Our starting design is a nanobody that meets its target with all three CDR loops. The target is a long-chain-fatty-acid–CoA ligase from the bivalve group Pteriomorphia, possibly just one domain of it.

Target sequence: MLCTWKGENVSTTEVANIITTLPFIIDANVYGITVPGHDGRAGMASIILKDNEEMSVEKLNAIYNHLEQKLPKYARPIVLRFERKMRTTGTFKNQKGDLMKEGFDPNIVSDPMYYLSTEAKSYMPLDKESYHHMLQSKL

Starting nanobody: QVQLAESGGGLVQPGGSLRLSCSASGGDIRFYEMGWYRQAPGKQRELVASIAQGGGSRTNYADSVKGRFTISRDNVEKRVYLEMNNLKPEDTAVYYCNARGLTKSYWGQGTQVTVSS

Modelled complex:
């Protein structure tokens, strides 16, 4: 599926496929989000880690480096969301439509999220403070 | 991966206060939603309080403890606290620290809190 991110066509399937080649990732949903006060859409990915994997700085750095090597800057998701697995079911996956509606507001989304930082060369924690900063810089 | 150890439990009179501490090792608790659960004799383990990953911008409390208990985290020292005020006999339980990761939950061994007149 092609989406327009900041005036560029982006294949969400291609981005998802690239993300899932990382050995600690089982699945990824890639979708567009609207940034408050900003025209157009930007990319976001919701990711499910492999069983028994937990988040770490090393994993965030690995994702950043992988996407930098494989994708042009405009196609890289600006926010990553990591879905928690339900203990008893093992099959917990959000629908793409619901993910798009929830966006990336840390007051709404309880899953951990990280934003793309080219300055830090990694994905950095998305909390209330960094969310506010992102909105200000794009307003 | 994360190992948790609780401390600060004990015997206290109704109306009293206690501060529980949870020490973490073997992982960076910044990546975990942290929580306190409790289990009274003959009852199921229940959530008491939780605090979001990262800086802890979001907290949640059981209705029975709202206004009396406060959860907090110190990511540098790898500790989580539960400040318990105005304790009641129904707060008597074993209190467990929890780290909720993306794929697993990690539990401490528990610390006994007894509120007795």

Every structure and outcome here is computed, and none has been confirmed by experiment. Numbering runs sequentially along each chain, without an antibody scheme.

The binder's CDR3 lies along the target's loop from Asn52 to Glu54 and reaches Arg84 and Lys85. CDR1 rests near the target's Val57 and Leu60, while CDR2 meets its Arg84, Pro112 and Lys128. Each variant changes binder residues in the working design, meaning the best one so far.

## Variant 1: position 31

We begin with p.Phe31Ile. Phe31 lies against the target's Met55, Ser56, Val57, Leu60 and Tyr114. At first pass, predicted binding suffers badly, and we keep the starting design. No reliable binding arrangement emerges. Isoleucine is also hydrophobic, but it probably cannot cover this patch as a broad, flat ring does.

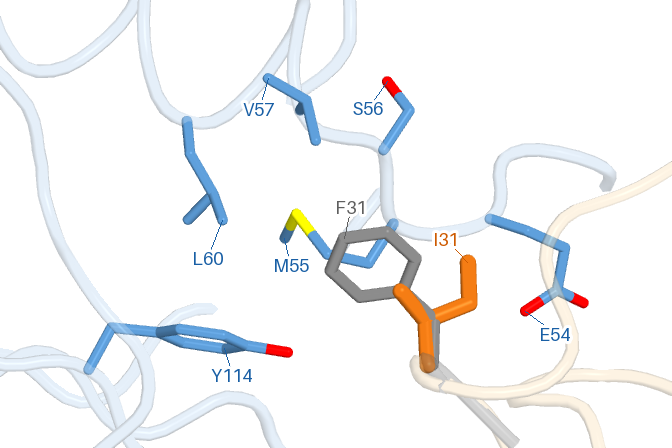
p.Phe31Ile is overlaid on the earlier pose near Met55, Val57, Leu60 and Tyr114, with the old side chain gray, the new one orange and target residues blue. The close-ups each come from a single predicted structure, whose polar contacts are dashed; the text follows the consensus of the predictions, so the two can differ.

## Variant 2: positions 100, 102 and 104

Next comes p.Arg100Tyr + p.Leu102Asn + p.Lys104Met. Arg100 lies against the target's similarly charged Arg84, and Lys104 hydrogen-bonds to its Asn52 and Glu54. Leu102 nestles among the target's Leu49, Met55, Phe82 and Pro112, pairing backbones with Lys85.

With these replacements, binding is predicted to be poorer, so we leave them. Tyr100 reaches the target's Arg84 and Arg87, but Met104 only grazes Glu54. Asn102 makes new hydrogen bonds while losing most of the hydrophobic contacts and the Lys85 pairing, plausibly a poor trade.

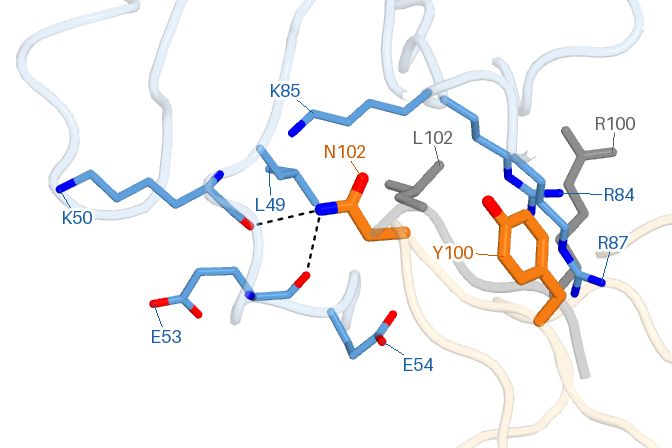
p.Leu102Asn + p.Arg100Tyr are shown with the target's Leu49, Glu54, Arg84 and Arg87.

## Variant 3: positions 32, 53 and 57

Now take p.Tyr32Met + p.Gln53Ser + p.Ser57Asp. Tyr32 touches the target's Glu54, Gln53 hydrogen-bonds to its Arg84 and touches Pro112, and Ser57 meets its Lys128.

Predicted binding goes down, and the working design stays. Met32 still touches the target's Glu54, but Asp57 finds no lasting partner. Ser53 loses the hydrogen bond, and may simply be too short for this site.

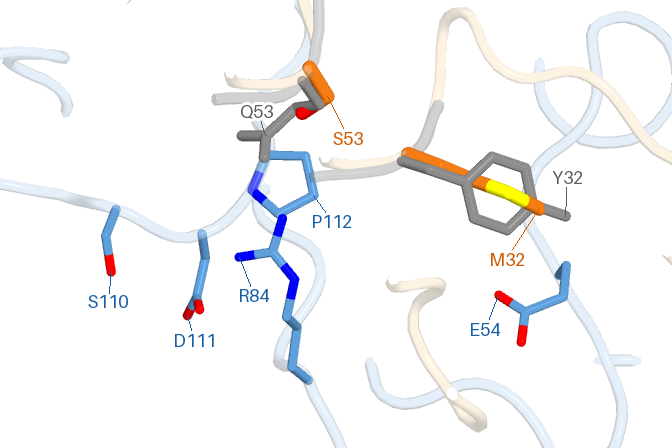
p.Gln53Ser + p.Tyr32Met are shown with the target's Glu54, Arg84 and Pro112.

## Variant 4: positions 57, 100 and 103

Consider p.Ser57Asp + p.Arg100Leu + p.Thr103Tyr. Ser57 and Arg100 sit by the target's Lys128 and Arg84, respectively, and Thr103 hydrogen-bonds to its Glu53 and Glu54.

Predicted binding improves, and this becomes the working design. Asp57 now hydrogen-bonds with the target's Lys128, Leu100 touches Arg84 and Met86, and Tyr103 spreads over Asp51, Asn52 and Lys85. Relief of charge repulsion and broader packing could both help, though we cannot divide the credit.

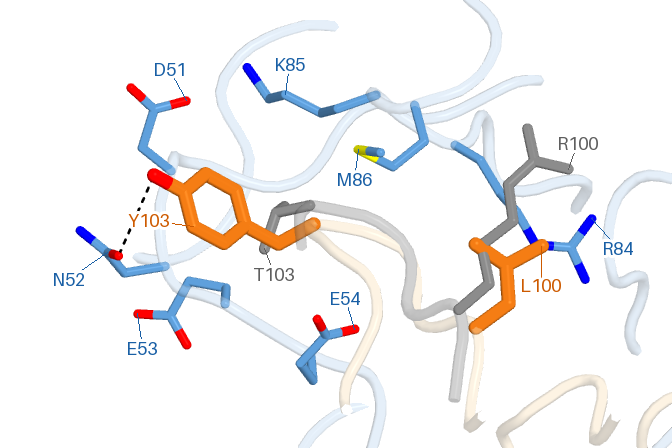
p.Thr103Tyr + p.Arg100Leu are shown with the target's Asp51, Asn52, Arg84, Lys85 and Met86.

## Variant 5: position 103

In p.Tyr103Glu we replace the ring covering the target's Asp51, Asn52 and Lys85. Computationally, this variant binds less well, so tyrosine stays. Glu103 keeps the backbone hydrogen bond to the target's Glu54 but brings a negative charge beside Asp51. Repulsion and the missing ring probably both cost something.

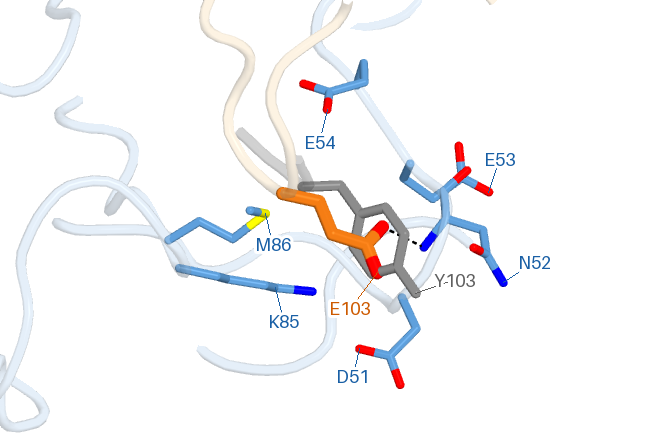
p.Tyr103Glu is shown with the target's Asp51, Asn52, Glu54 and Lys85.

## Variant 6: positions 30, 102 and 103

Here we have p.Arg30Trp + p.Leu102Tyr + p.Tyr103Gly. Arg30 brushes the target's Val57, Leu102 occupies the pocket by its Phe82, and Tyr103 covers its Asp51 and Asn52.

Against the working design, the variant ranks far lower for predicted binding and is dropped. Trp30 reaches the target's Pro125, and Tyr102 keeps the pocket contacts and hydrogen-bonds to Tyr114. However, the backbone bonds from 102 disappear and Gly103 makes almost no contact, suggesting that CDR3 loses its seating.

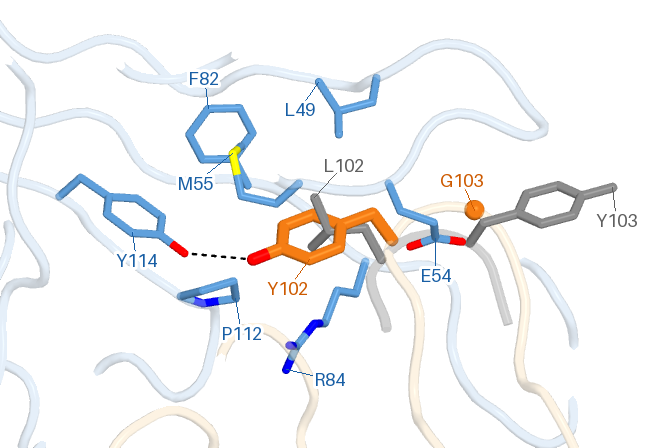
p.Leu102Tyr + p.Tyr103Gly are shown with the target's Leu49, Met55, Phe82, Pro112 and Tyr114.

## Variant 7: positions 31, 101 and 105

We turn to p.Phe31Ile + p.Gly101Leu + p.Ser105Arg. Phe31 covers the target's Val57 patch, Gly101 grazes its Glu54 and Arg84, and Ser105 brushes its Met86.

A quick look shows a severe predicted loss, and we discard the set. The complex has no dependable pose. Ile31 did that alone, so we learn little about its companions.

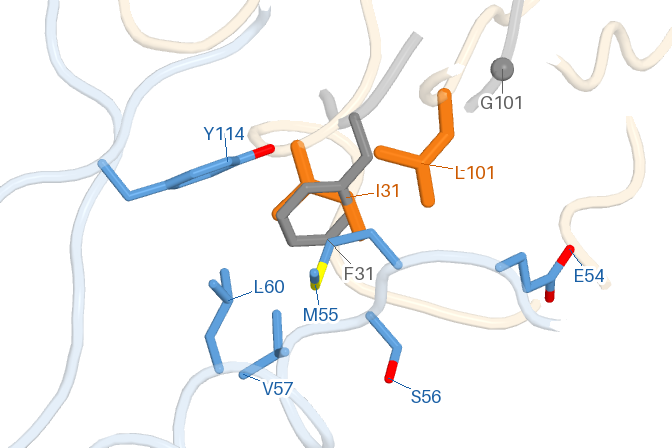
p.Phe31Ile + p.Gly101Leu are shown with the target's Glu54, Met55, Val57, Leu60 and Tyr114.

## Variant 8: positions 30, 53 and 58

Next is p.Arg30Gln + p.Gln53Ile + p.Arg58Ile. Arg30 skims the target's Val57, Gln53 contacts its Arg84 and Pro112, and Arg58 touches its Ser110.

If we make these replacements, binding is expected to be better, and we carry all three forward. Gln30 remains peripheral, Ile53 settles against the target's Pro112 and Tyr114, and Ile58 meets Pro106 and Lys128. The binder's Glu33 also gains a salt bridge to the target's Arg84. Nonpolar side chains plausibly suit these proline-bearing surfaces, although no replacement is isolated.

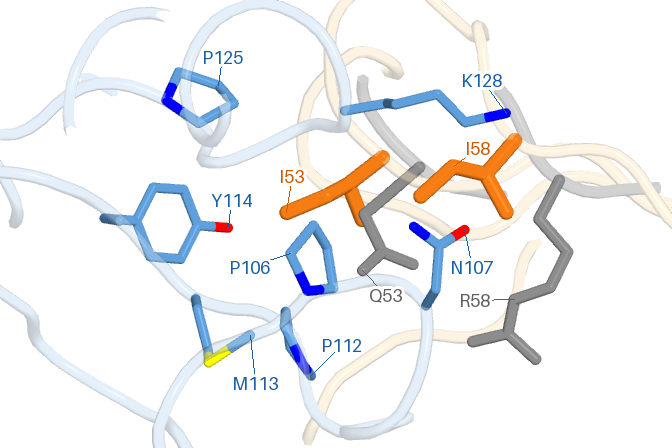
p.Gln53Ile + p.Arg58Ile are shown with the target's Pro106, Pro112, Tyr114 and Lys128.

## Variant 9: position 103

With p.Tyr103Thr, the starting residue replaces the ring lying on the target's Asp51 and Asn52. Predicted binding falls sharply, and we retain tyrosine. Thr103 recovers its hydrogen bonds to the target's Glu53 and Glu54, but CDR2 loses contact with Tyr114 and Asp127. The ring seems worth more than those bonds, perhaps because it helps orient the whole binder.

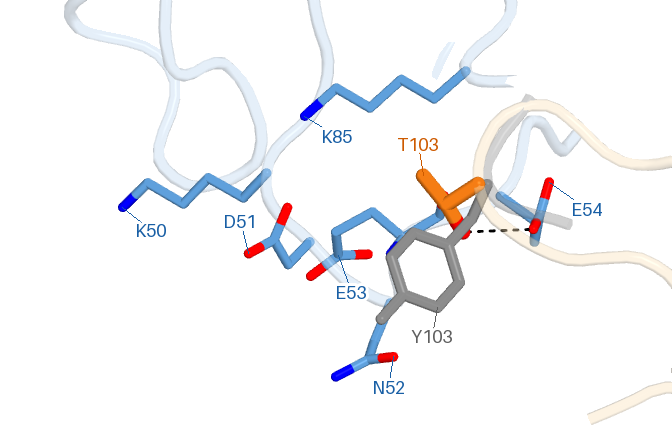
p.Tyr103Thr is shown with the target's Asp51, Asn52, Glu53 and Glu54.

## Variant 10: positions 57, 100 and 104

Now consider p.Asp57Ser + p.Leu100Gly + p.Lys104Pro. Asp57 hydrogen-bonds to the target backbone at Lys128 and Glu129, Leu100 lies against its Arg84, and the Lys104 backbone bonds to its Glu54.

Modelled binding is greatly reduced, so none is kept. The binder finds no convincing placement. Proline cannot donate a backbone hydrogen bond and glycine removes a side chain, so several supports may fail together.

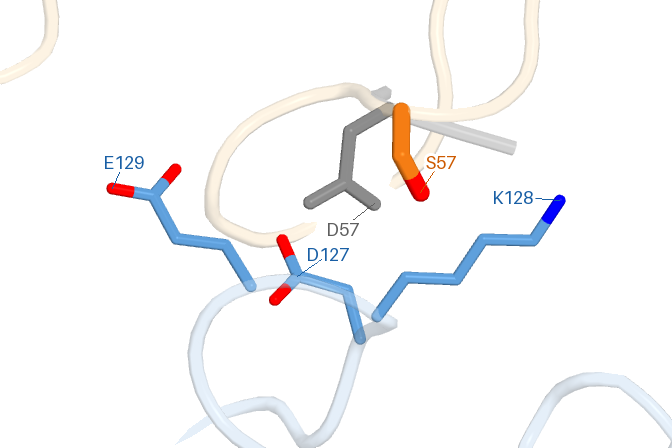
p.Asp57Ser is shown with the target's Asp127, Lys128 and Glu129.

## Variant 11: positions 31, 105 and 106

The replacements are p.Phe31Thr + p.Ser105Tyr + p.Tyr106Asn. Phe31 covers the target's Val57 patch, now including Pro125. Ser105 has no persistent partner, and Tyr106 touches and hydrogen-bonds to the target's Glu54.

In computation, this variant binds far less favorably and is set aside. Again the pose is unresolved. Losing the ring at 31 fits the earlier pattern, though losing Tyr106 may contribute.

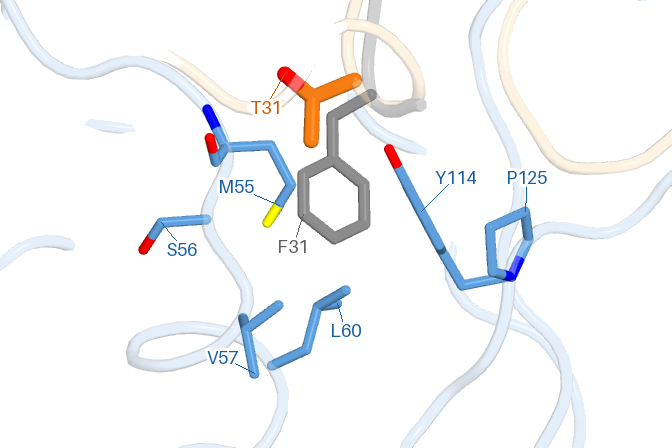
p.Phe31Thr is overlaid on the earlier pose near the target's Met55, Val57, Leu60, Tyr114 and Pro125.

## Variant 12: positions 30, 33 and 104

Take p.Gln30Val + p.Glu33Asp + p.Lys104Arg. Gln30 grazes the target's Val57 and Pro125, Glu33 pairs with its Arg84, and the Lys104 backbone bonds to its Glu54.

Beside the working design, this ranks far lower in predicted binding, and we move on without it. Val30 has no regular contact, Asp33 keeps the salt bridge, and Arg104 bonds to the target's Asn52 instead of Glu54. CDR2 also loses contacts, suggesting that conservative replacements can disturb the wider fit.

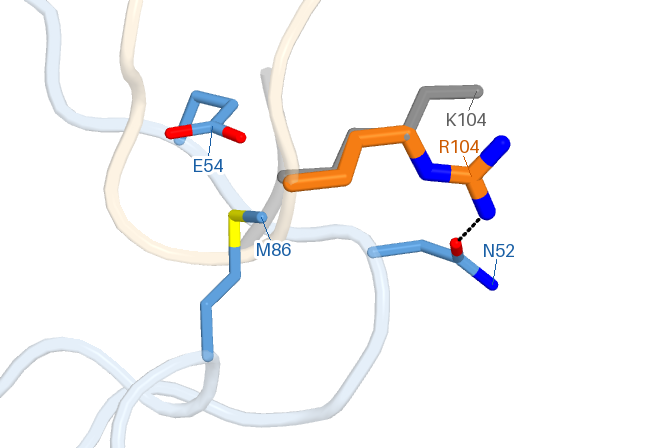
p.Lys104Arg is shown with the target's Asn52, Glu54 and Met86.

## Variant 13: position 101

In p.Gly101Ser we change a residue whose backbone now hydrogen-bonds to the target's Arg84. On first reading, predicted binding is badly hurt, so glycine stays. Ser101 bonds to the target's Glu54 instead, and the binder shifts, bringing CDR2 toward Ser110 and Asp111 and off Tyr114. This spot probably needs glycine's small size or backbone freedom.

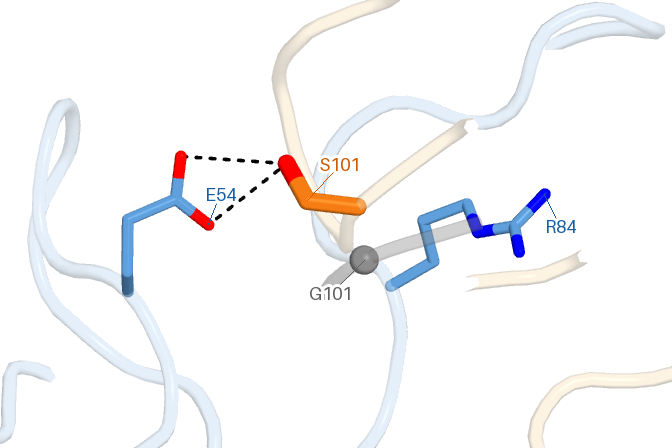
p.Gly101Ser is shown with the target's Glu54 and Arg84.

## Variant 14: positions 30, 58 and 103

Next we have p.Gln30Tyr + p.Ile58Lys + p.Tyr103Thr. Gln30 skims the target's Val57 and Pro125, Ile58 rests on its Pro106 and Lys128, and Tyr103 covers its Asp51 and Asn52.

With this set, binding is expected to be much poorer, and the working design stands. Tyr30 reaches the target's Pro125, Lys58 loses its footing, and Thr103 again trades packing for hydrogen bonds. Thr103 alone brought a large predicted loss, so the other two are hard to judge.

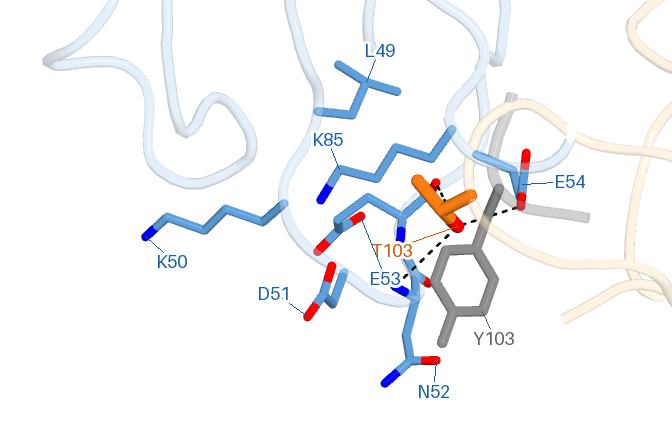
p.Tyr103Thr is shown with the target's loop from Leu49 to Glu54 and with Lys85.

## Variant 15: positions 53, 101 and 102

Here is p.Ile53Arg + p.Gly101Ser + p.Leu102Phe. Ile53 touches the target's Pro112 and Tyr114, Gly101 bonds to its Arg84, and Leu102 fills the pocket by its Phe82.

Predicted binding drops steeply, and we keep none of them. No trustworthy arrangement appears. Ser101 is already costly alone, and added bulk at 53 and 102 may compound the problem.

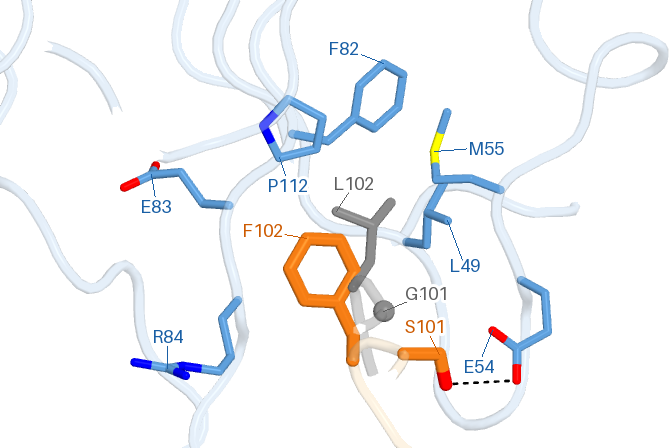
p.Leu102Phe + p.Gly101Ser are shown with the target's Leu49, Glu54, Met55, Phe82 and Arg84.

## Variant 16: position 33

Now p.Glu33Asp comes alone, shortening the partner of the target's Arg84 by one carbon. Computed binding is much reduced, so glutamate remains. The salt bridge survives, but CDR2 loses contact with the target's Tyr114 and Asp127. Perhaps the shorter acid reaches its partner only by pulling the binder out of position.

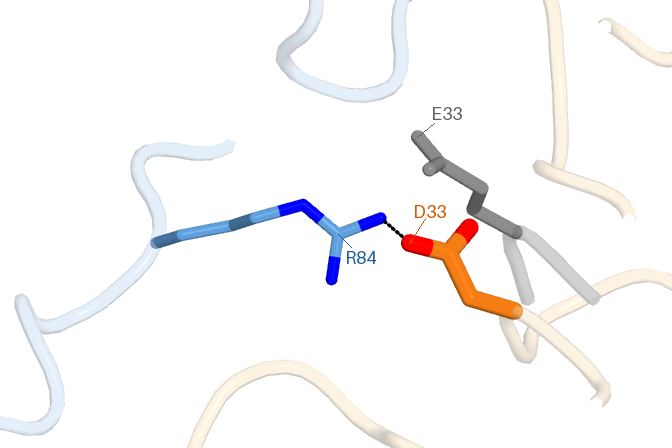
p.Glu33Asp is shown with the target's Arg84.

## Variant 17: positions 32, 57 and 100

Consider p.Tyr32His + p.Asp57Glu + p.Leu100Glu. Tyr32 touches the target's Glu54, Asp57 bonds to its backbone at Lys128 and Glu129, and Leu100 rests on its Arg84.

Computationally, the variant binds much less well, and we pass it over. His32 keeps its contact and Glu100 forms a salt bridge with the target's Arg87, but Glu57 disengages. Packing is also lost at the binder's Ile53, Ile58 and Leu102, which likely outweighs the new charge pair.

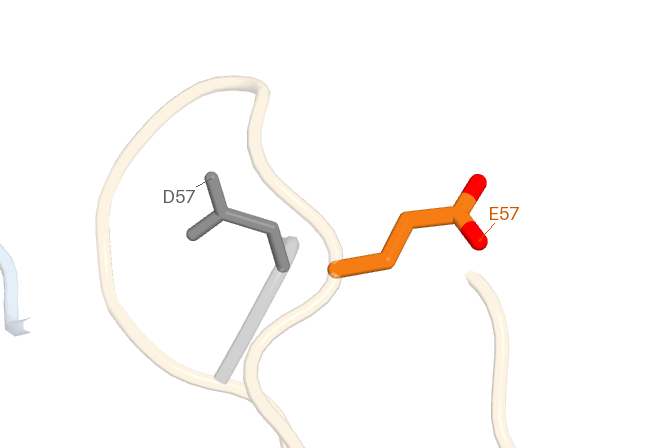
p.Asp57Glu is shown with the old binder overlaid on the new pose, where no target residue is near enough to draw.

## Variant 18: position 32

With p.Tyr32Phe we remove the hydroxyl from a ring lying against the target's Glu54. Compared with the working design, the variant ranks higher for predicted binding, and we adopt it. Phe32 keeps that contact, while the binder's Ile53 gains one with the target's Pro125. A subtle reseating is possible, but the contacts do not clearly explain the gain.

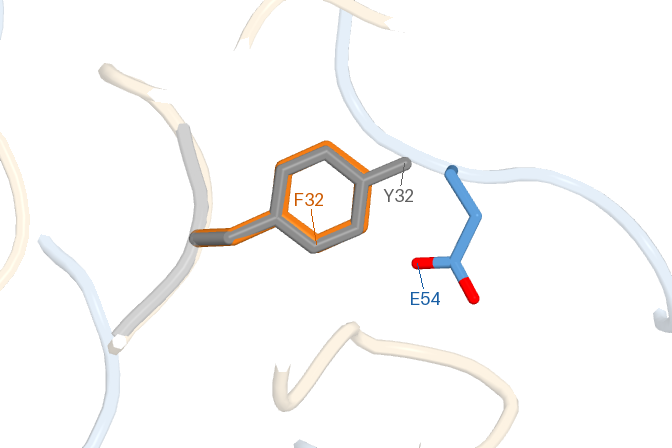
p.Tyr32Phe is shown with the target's Glu54.

## The resulting design

The best design overall carries p.Arg30Gln + p.Tyr32Phe + p.Gln53Ile + p.Ser57Asp + p.Arg58Ile + p.Arg100Leu + p.Thr103Tyr. It is predicted to bind far better than the start, with a confidently modelled interface.

Final nanobody: QVQLAESGGGLVQPGGSLRLSCSASGGDIQFFEMGWYRQAPGKQRELVASIAIGGGDITNYADSVKGRFTISRDNVEKRVYLEMNNLKPEDTAVYYCNALGLYKSYWGQGTQVTVSS

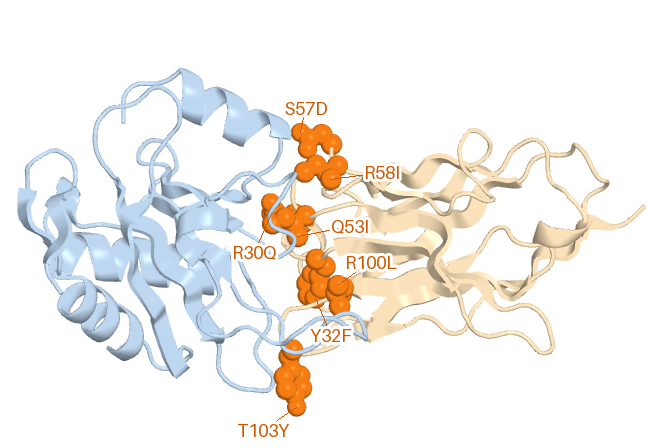
The whole final complex is shown with the target pale blue, the binder pale orange and side chains that differ from the start as orange spheres.

So what does this target want? In the binder's CDR1, the predictions favor phenylalanine at 31 over the target's Val57 patch, phenylalanine at 32 beside its Glu54, and glutamate's full reach from 33 to its Arg84. In CDR3, they favor glycine at 101 and tyrosine at 103 against the target's Asp51 and Asn52. Each preference rests on a single replacement.

With less certainty, because the evidence comes from combined replacements, they favor leucine at 102 in the target's Leu49, Met55, Phe82 and Pro112 pocket, and leucine at 100 against its Arg84. The same holds in CDR2 for isoleucines at 53 and 58 against the target's prolines, and a short aspartate at 57 reaching its Lys128 and Glu129 backbone. The binder's backbone from 102 to 104, along with Tyr106, keeps hydrogen bonds to the target's Glu54.

The predictions argue against losing the ring at 31 or 103, putting an acid at 103, shortening 33 or adding a side chain at 101. Here, a new hydrogen bond or salt bridge seldom appears to repay lost packing.